The target is an archaeal DUF2283 domain-containing protein: MEATVENVDKLDVAYDKQRDVLYISFGEPREADESKLTENDIVVRYRHGKVVGLTIISFSKRLPPEH

The starting binder is a nanobody, with residues numbered sequentially along each chain: QVKLEESGGGLVQAGGSLRLSCAASGSLSEILLMGWFRQAPGKEREFVADISWLGSSQYYADSVKGRFTIYRDNYKNTVYLQMNSLKPEDTAVYYCNAALTYRANGYWGQGTQVTVSS

In silico complex, binder last:
């Protein structure tokens, strides 16, 4: 699936440490009109056919292990 | 515009079981996760368990793994927390919380007291 992204210069990032969820928004965090869960447990959020954010479940488990 | 109502708390002896319920109503389309936090007197609120609203995954704090089970009933928009092998350390106010797809700290219930006596 192809998508366009708006507001790339207004990145908003928030990490919920207790739930291990990373919220990435292009612009203000806001409701989406469509959300799709990928097979990798990433929610892609859309408004009017454009990507407005990503929500990453189990974020810390995606980081490389310590040396 | 999500309302969460908890029930099922109470007093139980150590080793016993309780089932908490959290019924969700309102605009449910933006819920990412539903789950439970708890807060004992004088301690910070801590995560207990989550269940995915868009998928079928469950997540547990290490302190409750193997003893607690979270599940949902989509027909009733209700999430349940089955708590088995309860310990006095599980005594707390248990809060239902709905995290949204676009932000943390979505909606909280009012809490239900769970007291486990020795």
């Amino acid at each position: 699936m192809e998508a366009t992204v708006e507001n790339v210069d207004k990145l908003d990032v928030a990490y919920d440490k207790q739930r291990d969820v990373l919220y990435i928004s292009f612009g203000e965090p806001r409701e989406a009109d469509e959300s799709k869960l990928t097979e990798n447990d990433i929610v892609v959020r859309y408004r009017h056919g454009k990507v407005v954010g990503l929500t990453i479940i189990s974020f810390s488990k995606r980081l490389p292990p310590e040396h | 515009q999500v309302k969460l109502e908890e029930s099922g708390g109470g007093l139980v002896q150590a080793g016993g079981s309780l089932r908490l319920s959290c019924a969700a109503s309102g605009s449910l389309s933006e819920i990412l996760l539903m789950g439970w936090f708890r807060q004992a007197p004088g301690k910070e609120r801590e995560f207990v368990a989550d269940i995915s609203w868009l998928g079928s995954s469950q997540y547990y704090a290490d302190s409750v793994k193997g003893r607690f089970t979270i599940y949902r009933d989509n027909y009733k928009n209700t999430v349940y927390l089955q708590m088995n092998s309860l310990k006095p350390e599980d005594t707390a106010v248990y809060y239902c919380n709905a995290a949204l797809t676009y932000r943390a700290n979505g909606y909280w219930g009012q809490g239900t007291q769970v007291t486990v006596s020795s």

All structures and outcomes described here are computed predictions, and none has been measured in an experiment.

## Mutant 1: D50E

D50E, in the binder's CDR2, is inferior by the score to the starting design, our first reference. Both acids form a salt bridge with R19, in a target loop. With glutamate, however, binder N97 loses some of its contact with R19, and binder R45 loses its backbone hydrogen bond to target Q18. The extra methylene probably disturbs the fit around this loop, so D50 stays.

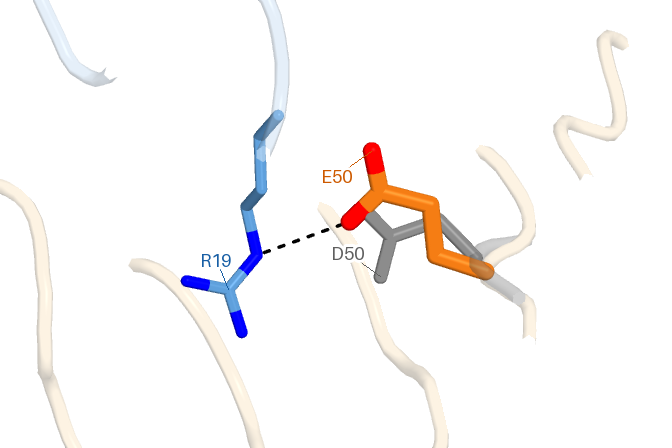
D50E beside target R19, with the old side chain in gray, the new one in orange and target residues in blue. Only one of the repeated predictions is pictured each time, with dashes for its possible hydrogen bonds; only those that persist from model to model count as bonds in the text.

## Mutant 2: D50Y+Y59F+R103S

D50Y+Y59F+R103S is predicted to destabilize the complex severely, and no reliable binding geometry emerges. In the reference, D50 pairs with target R19, CDR2 residue Y59 lies against target I57, and CDR3 residue R103 only grazes target Y23. Replacing the acid with a bulky neutral ring is a plausible cause, but the three mutations cannot be separated.

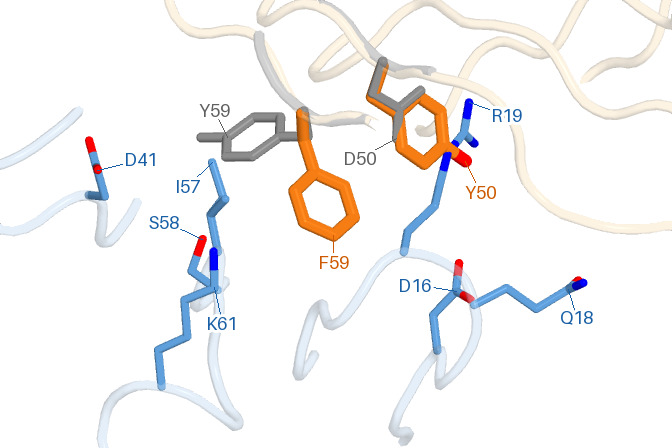
Y59F and D50Y laid onto the reference pose, near target D16, Q18, R19 and I57.

## Mutant 3: Y59V+T101W

Y59V+T101W is far inferior by the score, and the model cannot place the binder with confidence. Valine may be too short to reach target I57 as Y59 does. In CDR3, T101 makes backbone hydrogen bonds with target R45 and T55, a close approach that a tryptophan might obstruct. Either mutation could be responsible.

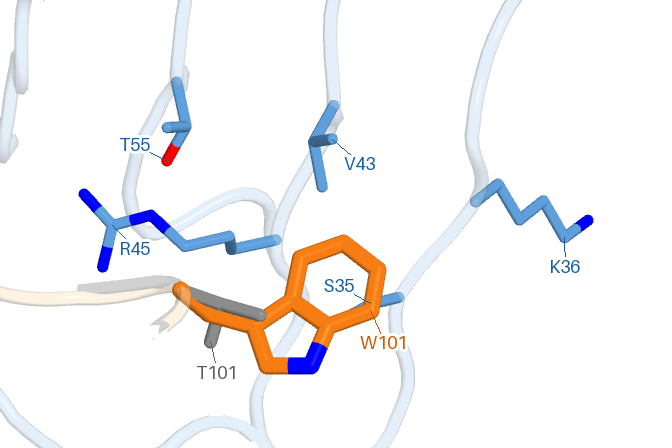
T101W among target S35, K36, V43, R45 and T55.

## Mutant 4: E30N

E30N, in CDR1, is predicted to stabilize the complex and becomes the reference. The glutamate hardly touches target E31 and A32, whereas asparagine rests against E31 and hydrogen-bonds to the A32 backbone. A neutral amide likely suits this loop because it can donate a hydrogen bond without bringing negative charge near E31.

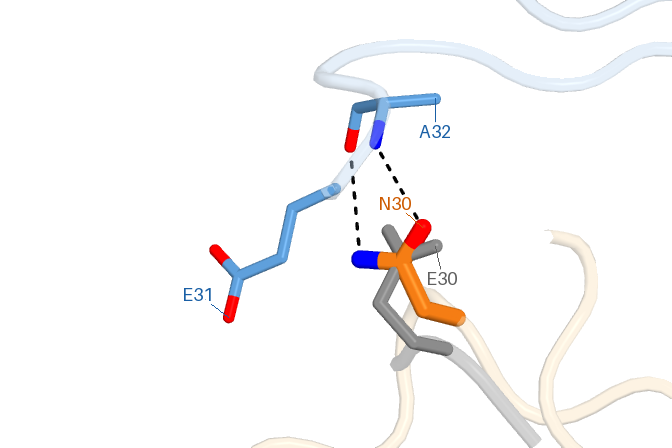
E30N next to target E31 and A32.

## Mutant 5: G55L+Y59S+Y102M

By the score, G55L+Y59S+Y102M is greatly inferior to the reference, with no dependable pose. G55, in CDR2, has only marginal contact with target L37. The tyrosines do more: Y59 covers target I57, and Y102, in CDR3, lies across target P29, R30, E31 and R45. Losing both broad rings could explain the result, though their separate contributions are unknown.

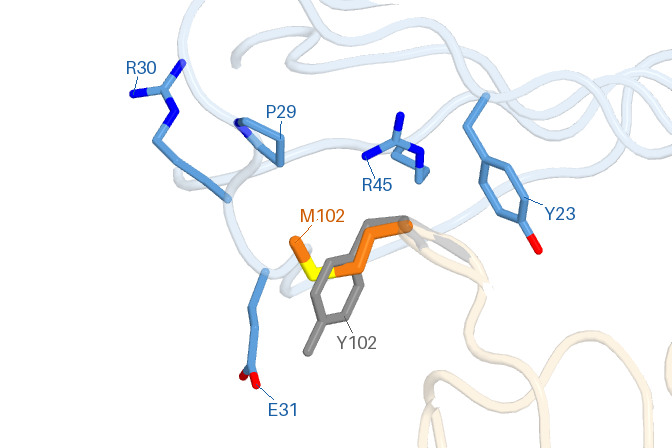
Y102M with target Y23, P29, R30, E31 and R45.

## Mutant 6: G55L

G55L alone is inferior by the score, although less so than mutant 5, which suggests that the tyrosine replacements added to that loss. Leucine reaches target L37 and D41, but neighboring binder L54 comes off L37. In CDR3, A104 leaves target D16 and Y23, while R103 gains a salt bridge to target D12 and packing on A14 and Y23. The large side chain seems to shift the interface into a less favorable arrangement.

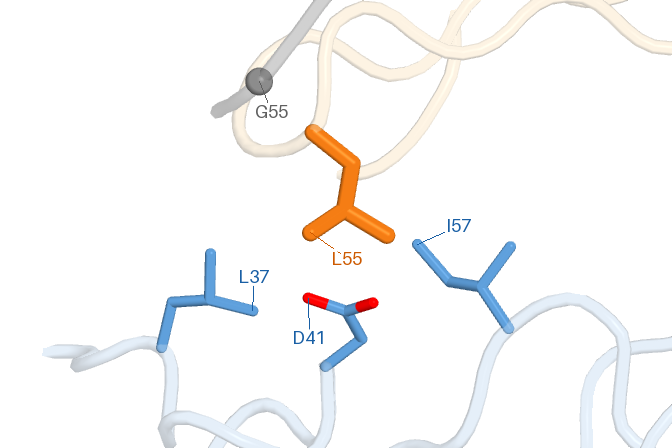
G55L near target L37, D41 and I57.

## Mutant 7: G55S+S57K

G55S+S57K is superior by the score, and both CDR2 mutations enter the reference. Serine 55, like glycine, only brushes target L37. At binder position 57, a serine that scarcely reaches target D41 gives way to a lysine that forms a salt bridge with it. That charge pair is the likeliest source of the gain, although neither mutation is tested alone.

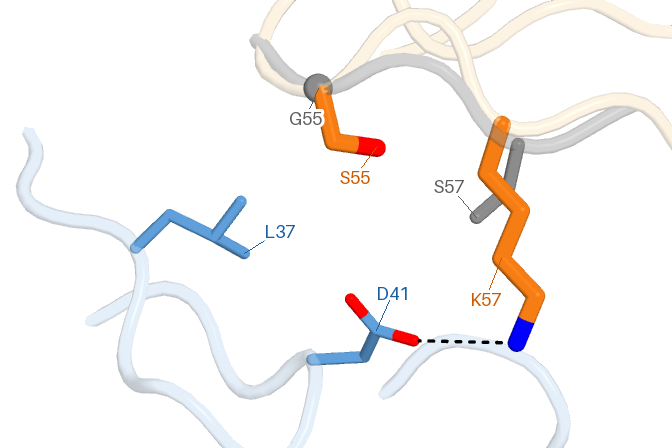
S57K and G55S beside target L37 and D41.

## Mutant 8: L32M

L32M, in CDR1, is predicted to destabilize the complex and is dropped. Leucine sits on V21, T55 and I57 in the target's strands. Methionine keeps these partners and adds Y23 and V43, so the contacts do not explain the loss. Perhaps the branched leucine fits more snugly, or the flexible methionine costs more to hold in place.

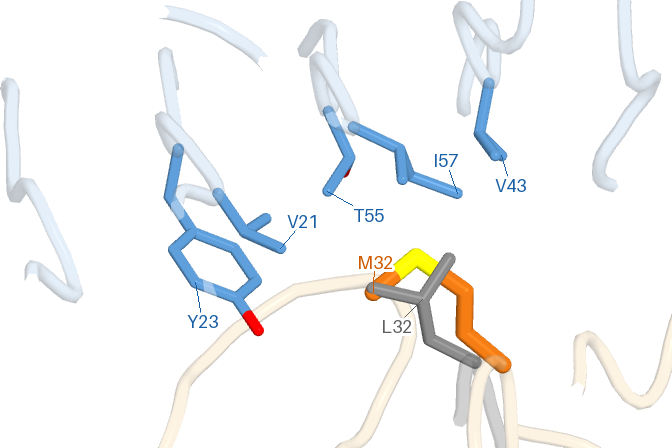
L32M over target V21, Y23, V43, T55 and I57.

## Mutant 9: L33F+A104I

L33F+A104I is predicted to stabilize the complex, and the pair is carried forward. In CDR1, L33 only skims target R19 and V21, while phenylalanine settles against target I57. In CDR3, isoleucine meets target D16 and Y23 as alanine did, but offers more nonpolar surface. Better filling at either site may outweigh what is lost: binder L32 leaves target T55, and binder N97 gives up its packing and backbone hydrogen bond with R19.

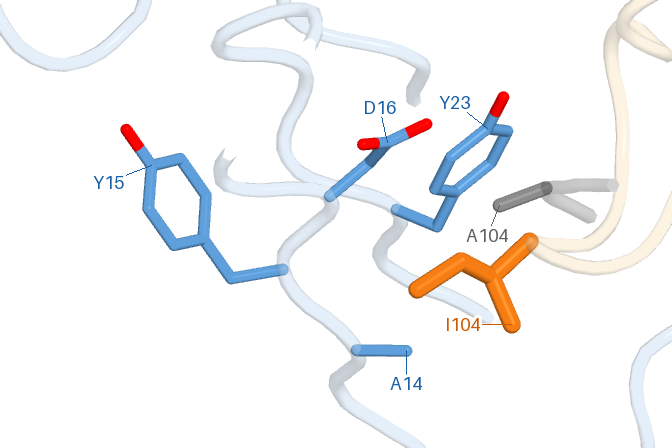
A104I against target A14, Y15, D16 and Y23.

## Mutant 10: N97L+Y102E

N97L+Y102E, both in CDR3, is much inferior by the score and yields no trustworthy pose. Leucine's side chain cannot replace the hydrogen bond from N97 to target R19. Glutamate removes the ring that spans target P29, R30, E31 and R45, and may put negative charge near E31. Both are plausible penalties.

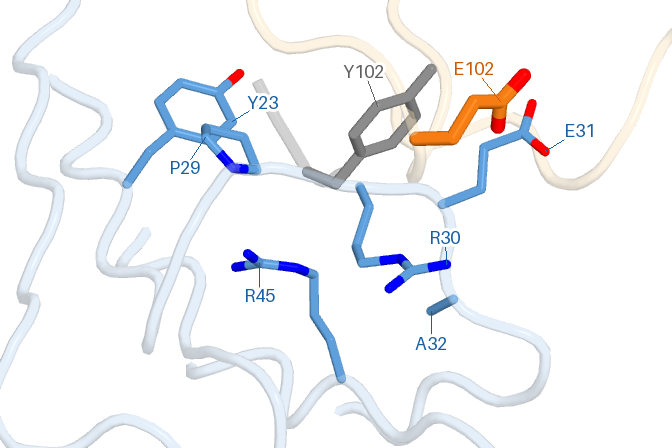
Y102E laid onto the reference pose, near target P29, R30, E31 and R45.

## Mutant 11: L32N+N97Q

L32N+N97Q is predicted to destabilize the complex sharply. Glutamine 97 still hydrogen-bonds to target R19, but asparagine 32 loses leucine's packing on target V21 and I57, making only glancing contact with V43, T55 and I57. A polar amide on this largely hydrophobic patch looks like the main problem, though the longer glutamine may contribute.

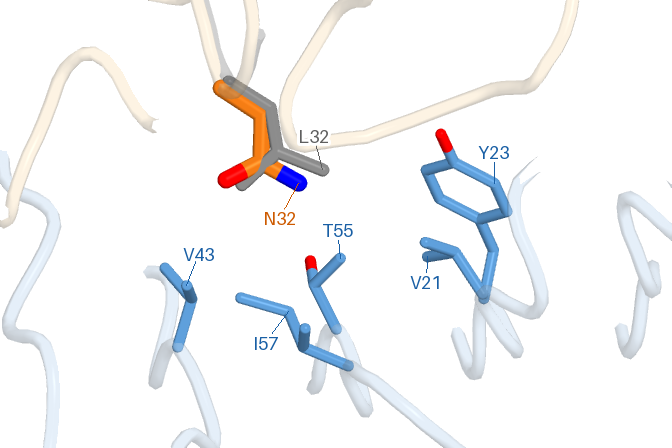
L32N facing target V21, Y23, V43, T55 and I57.

## Mutant 12: K57Y+N97W+I104V

K57Y+N97W+I104V is inferior by the score, and by a wide margin. Neither new aromatic residue holds a steady contact, so the salt bridge to target D41 and the hydrogen bond from position 97 to target R19 both disappear. Valine 104 keeps target D16 and Y23. Binder L32 and Y59 gain some packing, but F33 leaves target I57, and framework F37 and R45 lose their contacts with target R19 and Q18, respectively. The missing polar interactions probably account for much of the decline.

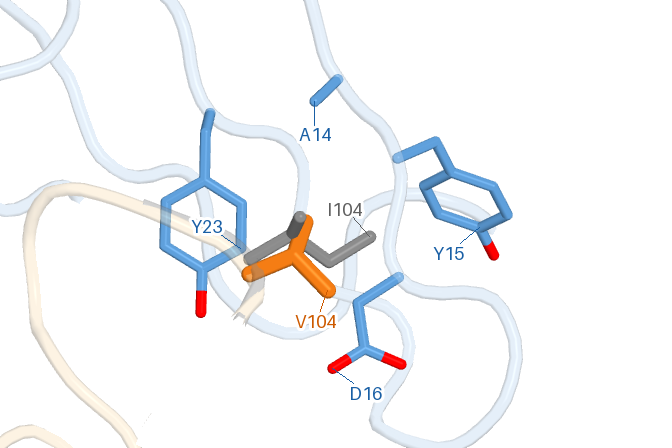
I104V beside target A14, Y15, D16 and Y23.

## Mutant 13: T101L

T101L is essentially level with the reference by the score and is not adopted. The backbone hydrogen bond with target T55 survives, as is reasonable for a bond that does not need the threonine side chain. Leucine adds packing on target V43, but this brings no clear predicted benefit.

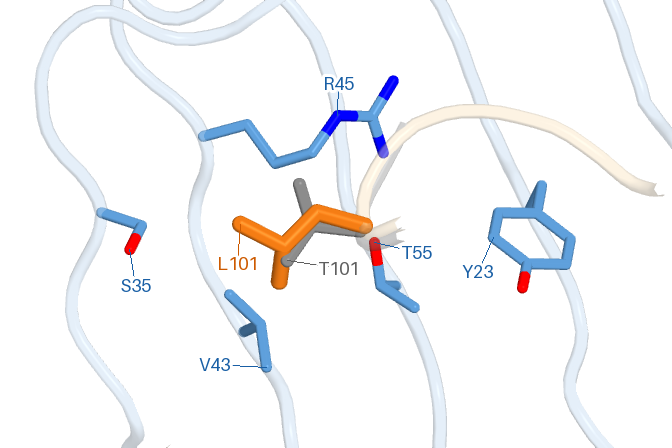
T101L among target Y23, S35, V43, R45 and T55.

## Mutant 14: A99G+T101L+N105G

A99G+T101L+N105G is superior by the score, and all three CDR3 mutations join the reference. Leucine 101 packs against target V43 and R45 and keeps the T55 bond. Glycine 99 gives up most of alanine's contact with target R19, while glycine 105 just grazes R19 where asparagine had no steady partner. Binder L54 also leaves target L37. Since T101L alone is neutral, the gain probably involves one or both glycines, which might let CDR3 settle more easily. The contacts offer no clear explanation.

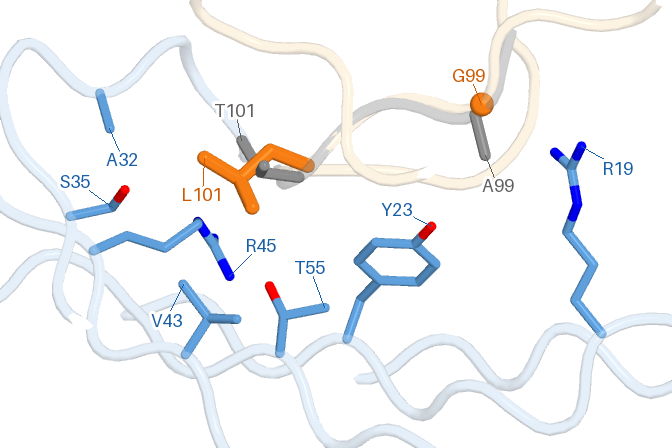
T101L and A99G with target R19, V43, R45 and T55.

## Mutant 15: S52L+Q58T

S52L+Q58T, in CDR2, leaves the predicted stability about unchanged, so the reference stands. Unlike serine, leucine 52 reaches target L37 and I57, while position 58 has no lasting contact before or after. Binder L32 and L54 also regain target T55 and L37, respectively. Added hydrophobic contact does not necessarily improve a prediction.

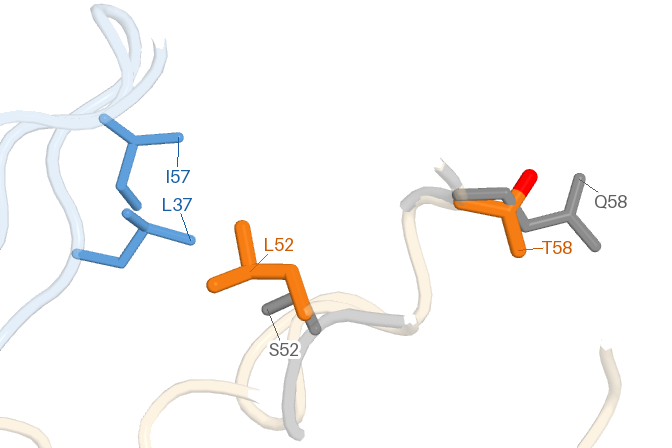
S52L and Q58T near target L37 and I57.

## Mutant 16: G99S

G99S is comparable to the reference by the score and is not kept. Serine packs against target R19, which glycine only brushes. Binder L32 picks up target T55, while F33 loses target V21. These changes may offset each other, and position 99 appears not to require glycine.

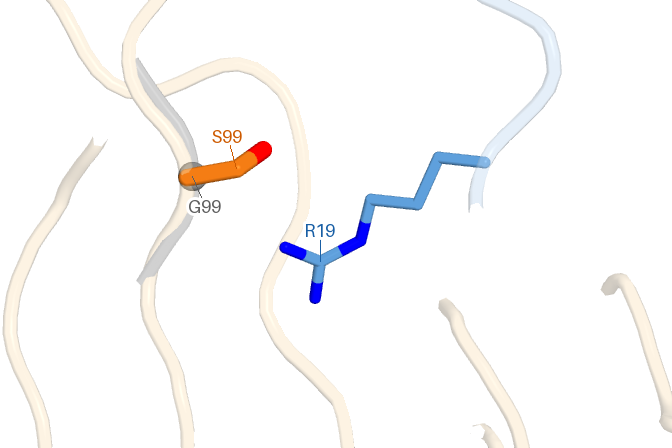
G99S next to target R19.

## Mutant 17: S52L+S56N

With S52L+S56N, the complex is predicted to be about as stable as before, and the reference is retained. Leucine 52 gains contact with target I57, and binder L32 and L54 recover T55 and L37 on the target. Position 56, also in CDR2, stays unengaged as either serine or asparagine. As in mutant 15, leucine 52 seems tolerated without being useful.

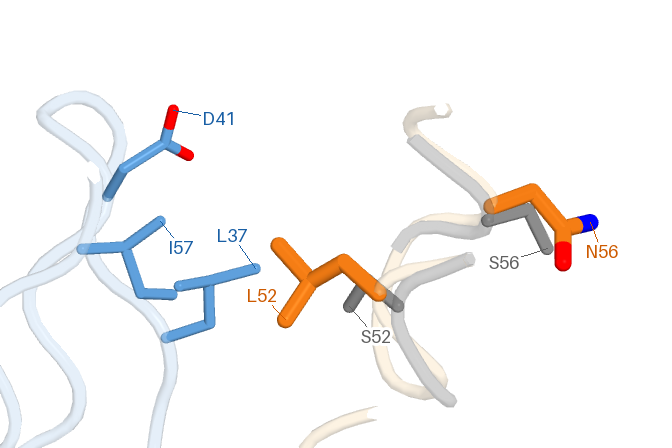
S52L and S56N near target L37, D41 and I57.

## Mutant 18: N30E+I104A

N30E+I104A, which restores two starting residues, is predicted to destabilize the complex greatly. Glutamate 30 loses the hydrogen bond to the target A32 backbone and brings a like charge close to target E31. Isoleucine 104 spans target A14, Y15, D16 and Y23 in the reference, but alanine reaches only Y23. Binder L54 also trades target V43 for L37. The result agrees with mutant 4 and suggests that bulk at 104 matters, without isolating it.

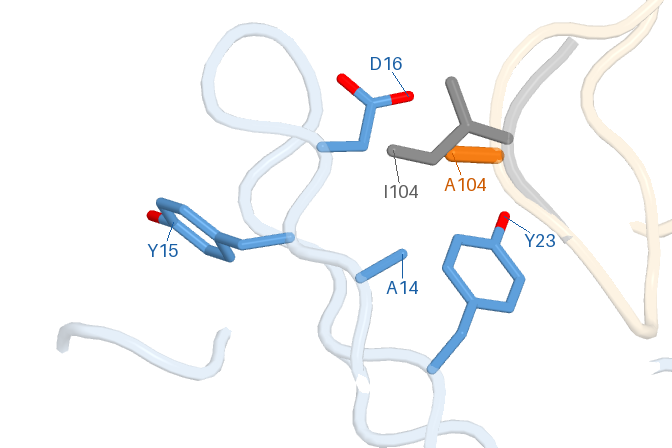
I104A beside target A14, Y15, D16 and Y23.

## What the target wants

The best design is mutant 14, which carries E30N+L33F+G55S+S57K+A99G+T101L+A104I+N105G. It is far superior to the start by the score, and its interface is modelled with confidence.

Its sequence is: QVKLEESGGGLVQAGGSLRLSCAASGSLSNILFMGWFRQAPGKEREFVADISWLSSKQYYADSVKGRFTIYRDNYKNTVYLQMNSLKPEDTAVYYCNAGLLYRIGGYWGQGTQVTVSS

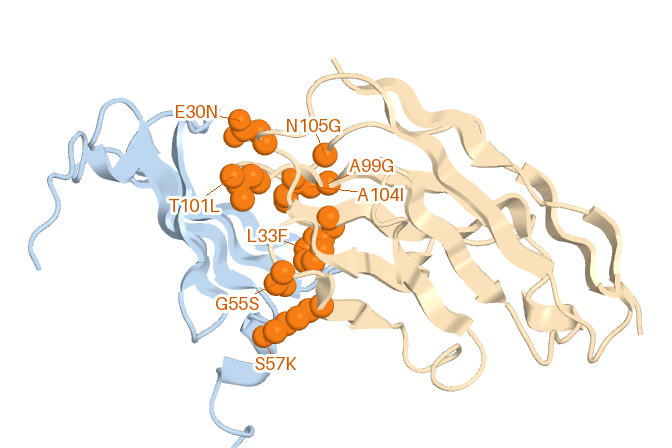
The final complex, with the target in pale blue, the binder in pale orange and side chains that differ from the start as orange spheres.

The predictions favor a binder that surrounds target R19 with aspartate at 50 and a hydrogen-bonding asparagine at 97, while F33 and framework F37 and F47 pack against it. On the target's strands they favor nonpolar side chains: binder L32, F33 and Y59 on I57, L54 and L101 on V43, and I104 across A14 to D16 and Y23. Backbone hydrogen bonds from binder 100 and 101 to target Y23 and T55 hold CDR3 alongside, and Y102 covers the target's P29 to E31 loop. Charge should suit its surroundings, with a neutral amide at binder 30 near target E31 and a lysine at 57 facing target D41.

The predictions disfavor an acid at binder position 30, a longer acid at 50, leucine at 55 and methionine at 32. A polar residue at 32 and replacements of Y59, N97 or Y102 also look risky, although that evidence comes only from combined mutations. Positions 52, 56, 58 and 99 accept the substitutions tried with little predicted change.